The target is a BON domain-containing protein from Pirellulaceae, and the surface in question is a shallow patch where one of its helices lies beside a strand. Greasy side chains run through the middle of it, several arginines stand around them, and a single acidic residue sits toward one end. A binder here has to cover oily ground while coping with a lot of positive charge.

The target sequence is: MNRNLQSIEFRVKSSLTRVGCVDLIVTDFGDGDVEIAGHVDSYNDRVLAITVTRALPGVRRITDSMRH

The binder is a nanobody, a small single-domain antibody fragment that reaches its target mainly through three loops, CDR1, CDR2 and CDR3. The starting sequence is: DVQLVESGGGLVQAGGSLRVSCAASGRTSDLAAVGWFRQAPGKEREFVAAILLSRGSTYYADSVKGRFTISRDSAKNTVYLQMNSLKPEDTAVYYCAADNVVSPHLVGPPILYEYWGQGTQVTVSS

Predicted starting complex, target first:
């Protein structure tokens, strides 16, 4: 298990936490193919989570598995 | 490094039909969704229709349901919007957009689409 603070998973989770998107689980399946799971409180928070994640270097594709 | 080119716009009488096309080229393998948006003068760009490329699921704005059909030809990397029963309020520039996000919940917001075409004018006369 890799706890690299510069990993895509860590950087995405940190950025989401900074903008108030908590309770999310971020998984990088390799090469920036990222899944975001967990709970969001609103449609706007879902949009925010996706937008922040897409802006991070190394993120190539995003699968939205978040629940409302 | 994805290019989208719309074609097929034009002038049509109310009640008529028109098909617009969106041809994608470049690095298309990571694309997950293609959407159509439209913008009339003085209005914000609004969602019209989208297709999720992996499963072919389609989504429509309420204002066009039953009249418009989005489809694709994966062999040609082309997405179509068939517009039937056209009304003057459908007059707008129609934009094709594409993105790398797989979400059935996020097909509508334009900010989520990374690639955009230049638009094609559709004018419906009364």
């Amino acid at each position: 298990m890799n706890r690299n603070l510069q990993s895509i998973e860590f950087r995405v989770k940190s950025s989401l936490t900074r903008v108030g998107c908590v309770d999310l689980i971020v998984t990088d399946f390799g090469d920036g193919d990222v899944e975001i799971a967990g709970h969001v409180d609103s449609y706007n928070d879902r949009v925010l989570a996706i937008t922040v994640t897409r802006a991070l270097p190394g993120v190539r594709r995003i699968t939205d598995s978040m629940r409302h | 490094d994805v290019q989208l080119v719309e074609s097929g716009g034009g002038l049509v009488q109310a009640g008529g039909s028109l098909r617009v096309s969106c041809a994608a080229s470049g690095r298309t393998s990571d694309l997950a969704a293609v959407g159509w948006f439209r913008q009339a003068p003085g209005k914000e760009r609004e969602f019209v229709a989208a297709i999720l490329l992996s499963r072919g699921s389609t989504y429509y704005a309420d204002s066009v349901k039953g009249r418009f059909t989005i489809s694709r030809d994966s062999a040609k990397n082309t997405v179509y919007l068939q517009m039937n029963s056209l009304k003057p309020e459908d007059t707008a520039v129609y934009y094709c957009a594409a993105d790398n996000v797989v979400s059935p919940h996020l097909v509508g917001p334009p900010i989520l689409y990374e690639y955009w075409g230049q638009g094609t004018q559709v004018t419906v006369s009364s």

Residues are numbered sequentially along each chain, not by an antibody scheme. On the target, the helix supplies Y43, R46, V47, I50, T51 and R54. The strand supplies R61, I62, T63 and D64, with R60 in the loop just before it. Nothing here was measured: the structures are predicted, and the effect of each mutation was inferred from how a structure prediction model rated the interface.

The starting nanobody had no reliably placed binding arrangement, so its contacts could not be read with any trust. Each mutant below changed the working design, meaning the best-rated sequence up to that point.

## Y to D at position 113

Y113 sits late in CDR3, the nanobody's long third loop. The first mutation replaced its large aromatic ring with a short, negatively charged side chain. In the starting model, no contact of Y113 could be assigned with confidence.

The mutation was disfavored by the calculation, and Y113 stayed. D113 had no trustworthy placement either, so the contacts do not explain the result. The loss of the aromatic ring is one possible reason.

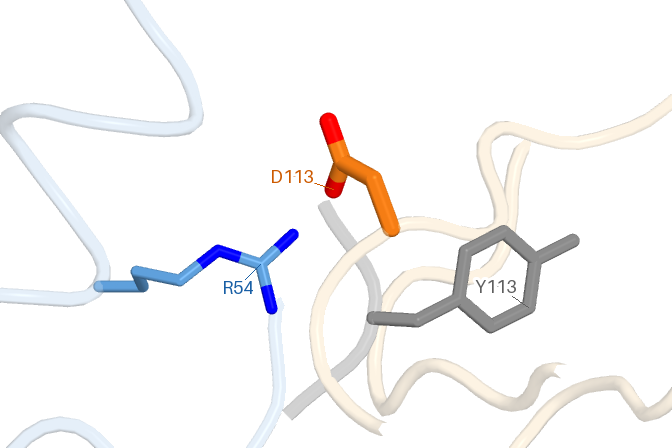
Y to D at position 113, with the old side chain in gray, the new one in orange and the target's R54 in blue. These views use one predicted model apiece and draw its polar contacts as dashes; the description keeps to bonds found in a majority of the models.

## D to S at position 99

D99 lies near the start of CDR3. This mutant exchanged its charged side chain for serine, which is small, polar and neutral. As before, the old residue had no contact that could be trusted.

The calculation strongly favored this mutation, and S99 was carried forward into the working design. The complex now had a usable predicted arrangement, with CDR3 against the target. Yet S99 itself made no lasting contact with the target, so the gain cannot be credited to a new bond at this position. Removing the negative charge may have suited the loop itself, but the contacts do not show how.

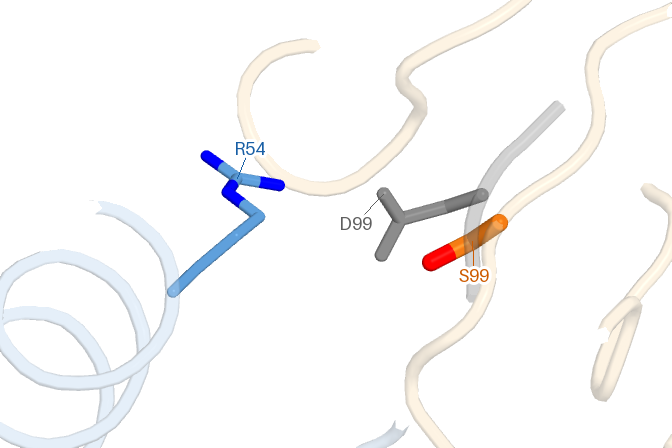
D to S at position 99, shown with the target's R54.

## I to L at position 111

I111 is in the later half of CDR3. Its backbone hydrogen-bonded to the target's R54. Leucine has the same number of carbons as isoleucine, but branches at a different point.

This mutation was neither favored nor disfavored, and I111 was kept. L111 made the same backbone hydrogen bond to R54. The likely reason for the tie is that the two side chains are nearly equal in size and greasiness.

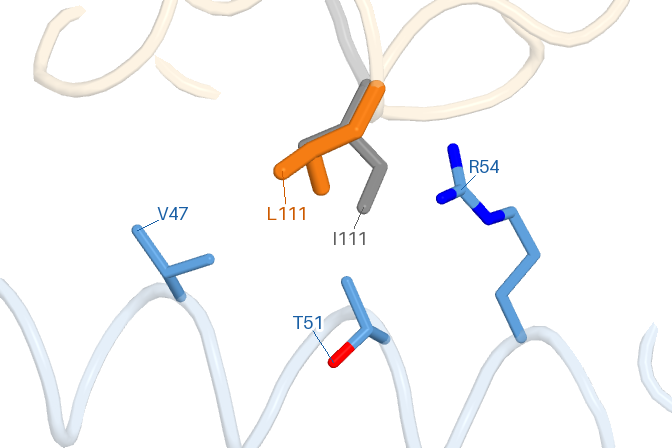
I to L at position 111, shown with the target's V47, T51 and R54.

## E to H at position 114

E114 lies near the end of CDR3, where it rested against the target's R54. The mutation put histidine in place of this negatively charged residue.

The calculation disfavored the change, so E114 remained. H114 still lay against R54 and even hydrogen-bonded to it, which shows that an added hydrogen bond does not guarantee a better rating. A plausible reason is charge: glutamate carries a negative charge that suits an arginine, and histidine does not.

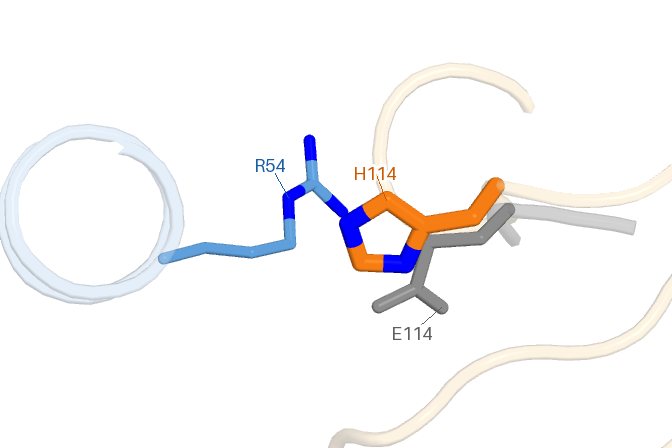
E to H at position 114, shown with the target's R54.

## Y to R at position 113

This mutant returned to Y113, now in the working design with S99. The tyrosine made only slight contact with the target's R54. Arginine is long and flexible, and it brings a positive charge to a surface already rich in it.

The mutation was strongly disfavored, and the tyrosine stayed in place. The model no longer gave a dependable arrangement of the two proteins, so R113 has no contacts worth reading. Like charges may have played a part, but the negatively charged aspartate had also done worse here. What both replacements lacked was the aromatic ring, and that may be the simpler explanation.

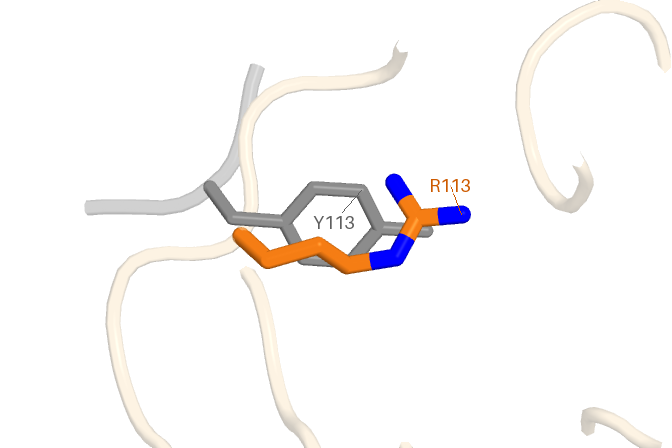
Y to R at position 113, where no target residue is close enough to be drawn.

## I to A at position 111

Here I111 was cut back to alanine, removing most of its greasy side chain. The contact at stake was again the hydrogen bond from the binder's backbone to the target's R54.

The smaller residue was disfavored by the calculation, and I111 was retained. The backbone hydrogen bond to R54 survived, so its loss cannot be the cause. Since leucine had matched isoleucine, the likelier reason is that this position benefits from greasy bulk, which alanine lacks.

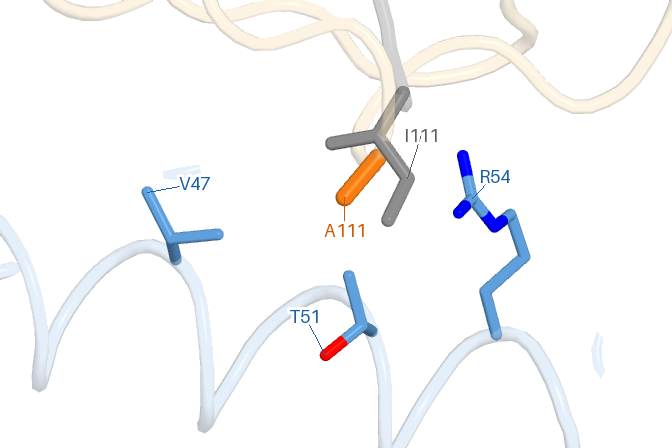
I to A at position 111, shown with the target's V47, T51 and R54.

## A to L at position 32

Attention moved to CDR1, the first loop. A32 made only a glancing contact with the target's R61. Leucine offered a much larger greasy side chain at the same spot.

The calculation favored this mutation, and L32 joined S99 in the working design. L32 lay firmly against R61, probably because its extra bulk could cover the long carbon chain of the arginine. Contacts also appeared elsewhere: N100 settled against R61, V102 against T63, and E114 formed a salt bridge with R54. These changes came along with L32, and their separate shares in the gain cannot be told apart.

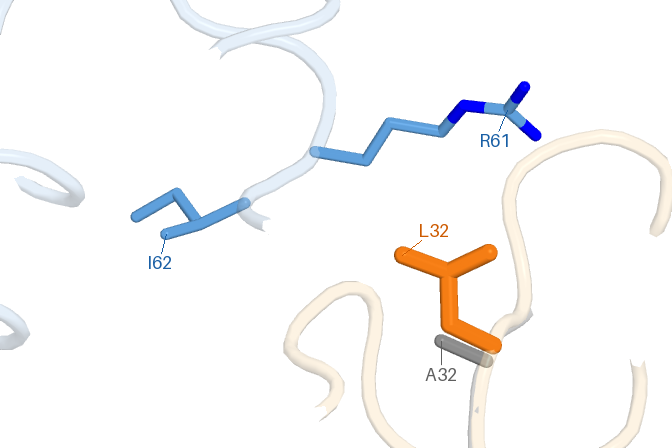
A to L at position 32, shown with the target's R61 and I62.

## N to R at position 100

N100, early in CDR3, was well connected. Its side chain hydrogen-bonded to the backbone of the target's R60 and rested against R61, while its own backbone hydrogen-bonded to the backbone of I62. The mutation replaced it with the longer, positively charged arginine.

The calculation saw no real difference, so N100 was kept. The side chain of R100 hydrogen-bonded to the backbone of R54, V59 and R60, and the backbone pairing with I62 held. But its positive charge also came close to that of R54. The extra hydrogen bonds may have been offset by this clash of like charges.

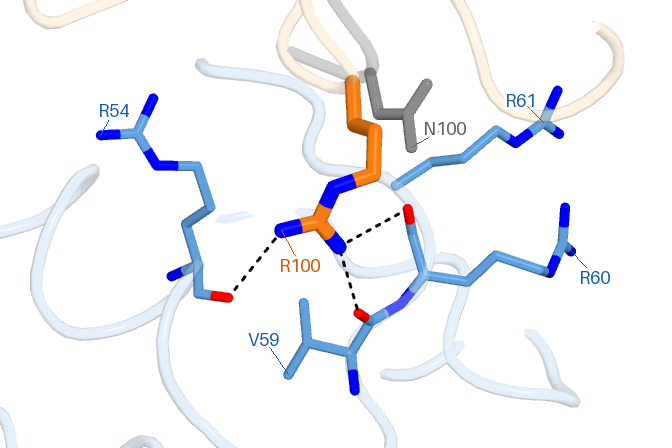
N to R at position 100, shown with the target's R54, V59, R60 and R61.

## S to T at position 103

S103, in the middle part of CDR3, hydrogen-bonded to the target's D64 and lay against it. Threonine keeps the hydroxyl group and adds one methyl group, a modest change on paper.

Even so, the mutation was disfavored, and S103 stayed. T103 still touched D64 but no longer hydrogen-bonded to it. Nearby, H105 lost its contact with R46, while I111 gained one with T51. The lost hydrogen bond is a likely reason for the poorer rating, perhaps because the added methyl group did not fit as well.

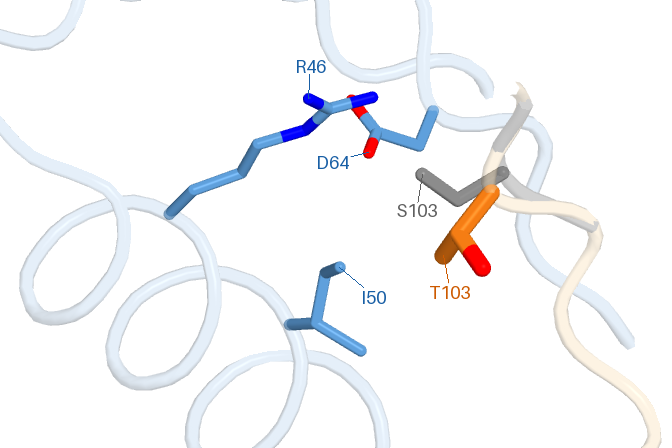
S to T at position 103, shown with the target's R46, I50 and D64.

## S to Y at position 103

The same serine, with its hydrogen bond to D64, was next replaced by tyrosine. Tyrosine also has a hydroxyl group, but carries it at the far end of a large aromatic ring.

The calculation strongly disfavored this mutant, and S103 again remained. The predicted arrangement could no longer be relied on, so no contact can be assigned to Y103. Size is the probable problem: one extra methyl group had already been a cost here, and a whole ring is far larger.

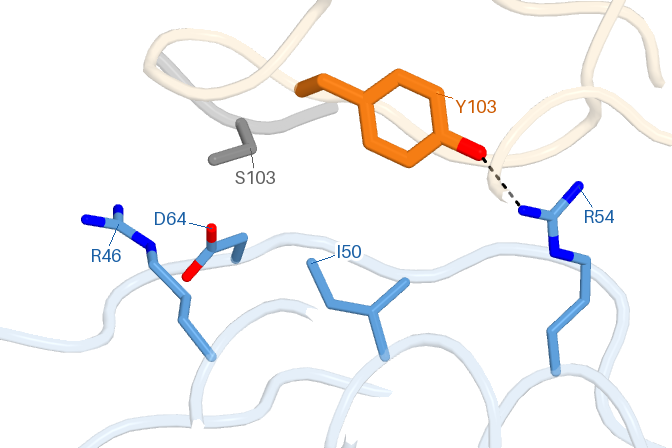
S to Y at position 103, shown with the target's R46, I50, R54 and D64.

## P to N at position 109

P109 sits in the later half of CDR3 and only grazed the target's Y43. Asparagine is similar in size, but its side chain is polar and can form hydrogen bonds, which proline's cannot.

This mutation was favored by the calculation. N109 was carried forward, and the working design now held S99, L32 and N109. N109 hydrogen-bonded to Y43, which is the likeliest source of the gain. The surroundings shifted as well: L106 came to rest against I50, while N100 lost its contact with the side chain of R61.

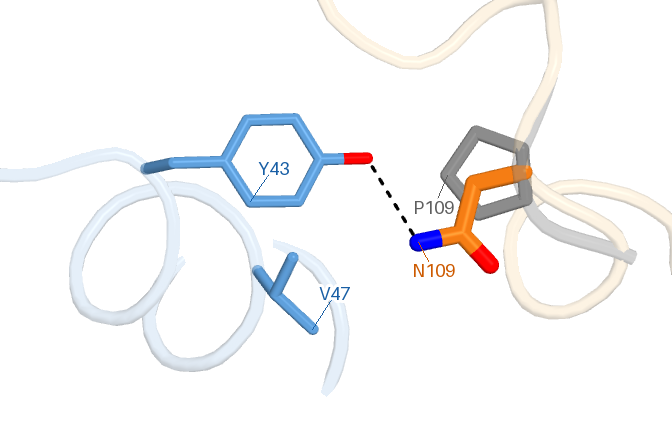
P to N at position 109, shown with the target's Y43 and V47.

## N to F at position 100

N100 still hydrogen-bonded through its side chain to the backbone of R60, and its backbone still paired with that of I62. Phenylalanine would give up the polar group for a greasy aromatic ring.

The mutant was rated level with the working design, and N100 was kept. F100 lay against R61 and preserved the backbone pairing with I62. Elsewhere, the binder's R27 gained a hydrogen bond to the backbone of R60, but E114 lost its salt bridge with R54. Gains and losses seem to have balanced, much as they had with arginine at this position.

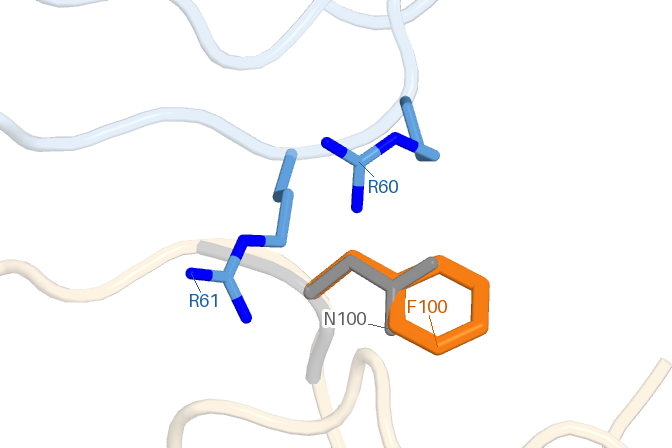
N to F at position 100, shown with the target's R60 and R61.

## I to L at position 111, in the newer design

This mutation had been tried before, but the working design had since gained L32 and N109. I111 still used its backbone to hydrogen-bond to the target's R54.

Once more the calculation had no preference, and I111 stayed. L111 made the same backbone hydrogen bond. The earlier reading still fits: the two side chains are alike in size and greasiness, and the changed surroundings did not separate them.

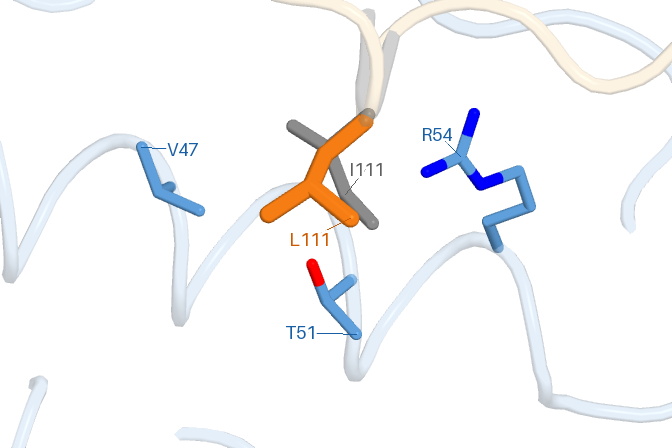
I to L at position 111 in the newer design, shown with the target's V47, T51 and R54.

## R to S at position 27

R27 belongs to CDR1 and made only slight contact with the target's R60. Serine is much shorter and has no charge.

The swap made no appreciable difference to the calculation, and R27 was left in place. S27 had no lasting contact with the target. With so little contact to lose, a neutral result is reasonable. Two arginines facing each other are also an unlikely source of attraction.

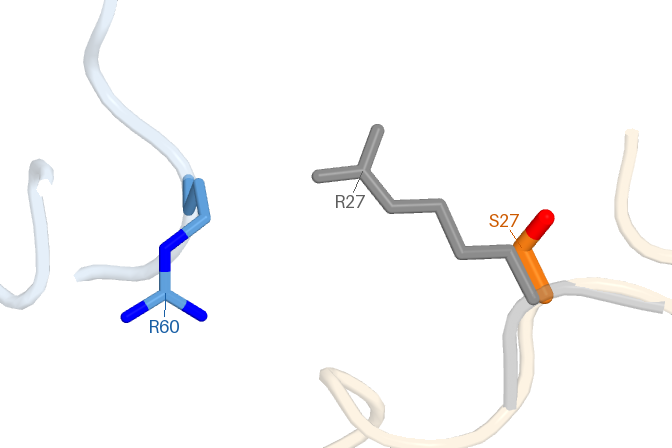
R to S at position 27, shown with the target's R60.

## Y to G at position 113

Y113 came up again, still touching the target's R54 only lightly. Glycine removed the side chain altogether without adding any charge.

The calculation strongly disfavored the mutation, and Y113 was retained. G113 made no lasting contact, and the neighboring E114 no longer rested against R54. Aspartate, arginine and glycine differ in charge and size, but all lack the aromatic ring, and all did worse than tyrosine. The ring probably matters more than its slight contact with the target suggests, perhaps by helping to hold the loop in shape.

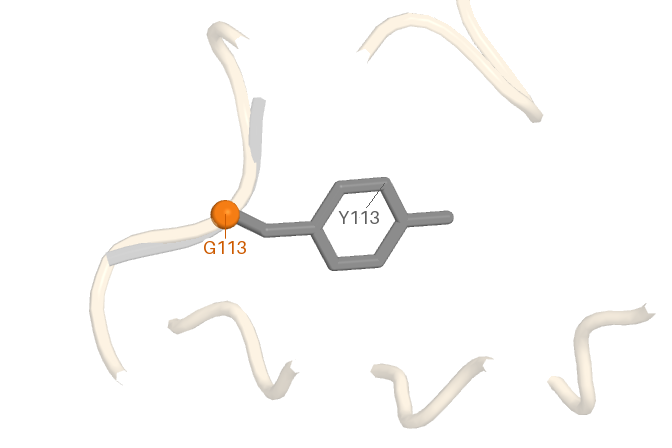
Y to G at position 113, where no target residue is close enough to be drawn.

## H to Y at position 105

H105, near the middle of CDR3, lay against the target's R46. Tyrosine is larger, but it too has a flat aromatic ring.

The two residues came out about even, so H105 was kept. Y105 also lay against R46. Either ring can probably cover the arginine's side chain, which would explain why the exchange mattered so little.

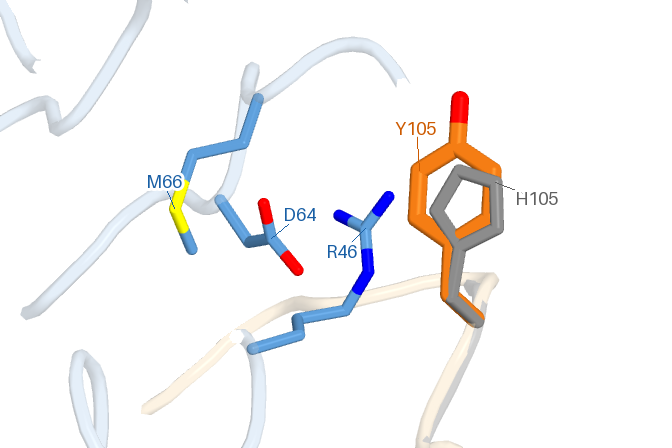
H to Y at position 105, shown with the target's R46, D64 and M66.

## D to P at position 30

D30, in CDR1, touched both R60 and R61 of the target and formed a salt bridge with R60. Proline has no charge and a rigid ring in place of a free side chain.

This mutation was strongly disfavored, and D30 stayed. P30 only brushed against R61, and the salt bridge was gone. The damage reached CDR3, where N100 lost its hydrogen bond to the backbone of R60 and V102 lost its contact with T63. The most likely reason is the loss of a negative charge facing two arginines, although proline's stiffness may have added to it.

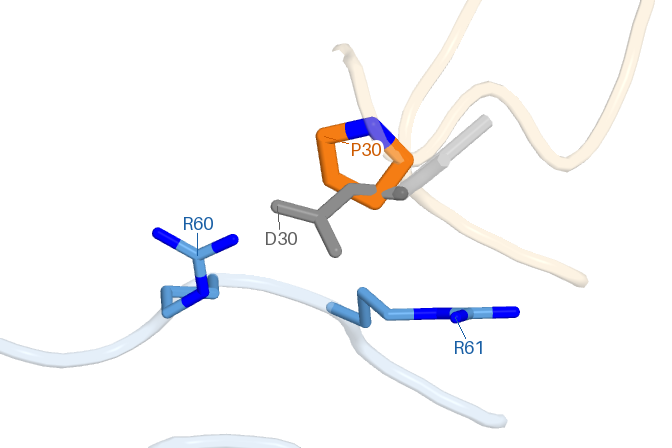
D to P at position 30, shown with the target's R60 and R61.

## V to F at position 101

V101, early in CDR3, lay against I50 and I62 in the greasy middle of the target's patch. Phenylalanine is greasy too, but considerably bulkier.

The larger residue was strongly disfavored by the calculation, and V101 remained. F101 kept its contact with I62 and added R54 and R61, but it lost I50. E114 also lost both its contact and its salt bridge with R54. The ring was probably too big for the space, gaining contacts of its own at the expense of a better one next door.

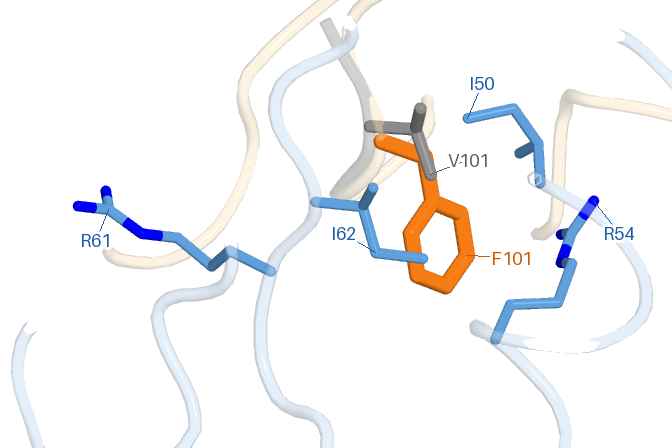
V to F at position 101, shown with the target's I50, R54, R61 and I62.

## L to A at position 32

This mutant reversed an earlier step by returning L32 to alanine, now with N109 present. L32 lay against the target's R61.

The calculation rated the two versions about the same, and L32 was kept. A32 only skimmed R61, and D30 lost its contact with R61 as well. Leucine had been favored before N109 was added, so its benefit seems to depend on the rest of the design. Its greasy bulk may help, but it no longer appeared essential.

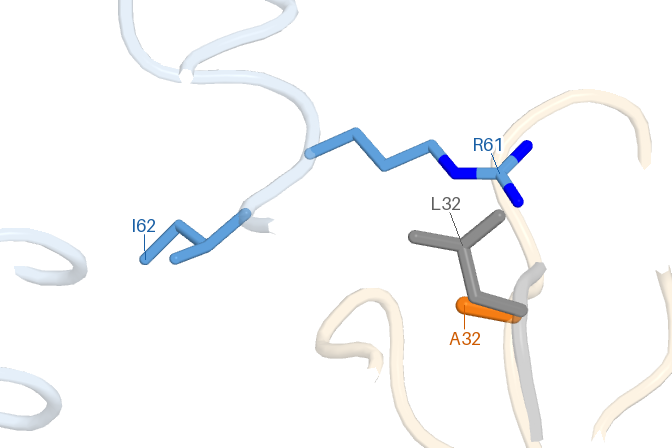
L to A at position 32, shown with the target's R61 and I62.

## The final design

The best-rated sequence carried three mutations from the start: A to L at position 32, D to S at position 99, and P to N at position 109. The calculation strongly favored it over the starting nanobody, and its interface was predicted with confidence. The sequence is: DVQLVESGGGLVQAGGSLRVSCAASGRTSDLLAVGWFRQAPGKEREFVAAILLSRGSTYYADSVKGRFTISRDSAKNTVYLQMNSLKPEDTAVYYCAASNVVSPHLVGNPILYEYWGQGTQVTVSS

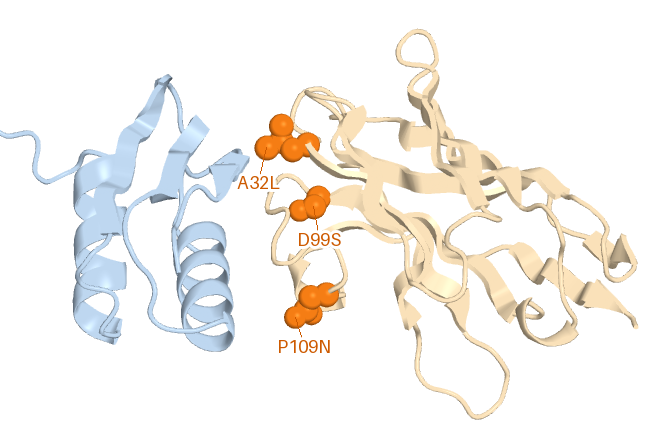
The whole final complex, with the target in pale blue, the binder in pale orange, and the side chains that differ from the start as orange spheres.

## What this target wants from a binder

The predictions favor a binder that answers the target's arginines with negative charge. D30 paired with R60, and E114 with R54. Replacing either was disfavored, although only one alternative was tried at each position. Aromatic rings can also serve an arginine, since H or Y at position 105 covered R46 equally well.

The greasy middle of the patch calls for side chains of the right size. V101 fitted against I50 and I62, whereas F was too much. Position 111 accepted I or L but not the smaller A, while its backbone held on to R54 throughout. L106 reached Y43, V47 and I50, and V102 reached T63, but neither was mutated, so their importance is only suggested by their contacts.

Polar side chains earned their place where they met a specific partner. S103 suited D64, and both larger replacements did worse. N109 suited Y43 better than proline did. Position 100 was more forgiving: N, R and F were rated alike, and all three kept the backbone pairing with I62.

Some lessons concern the binder more than the contact surface. Y113 barely touched the target, yet every replacement was disfavored, so its ring is best left alone. S99 brought a large predicted gain without a lasting contact, for reasons that remain unclear. Leucine at position 32 helped in one setting and made no difference in another, so it is a reasonable choice but not a firm rule.

The things to avoid are bulk at positions 101 and 103, loss of the acids at positions 30 and 114, and loss of the ring at position 113. Whether the final nanobody binds at all is still unknown, and only an experiment could show it.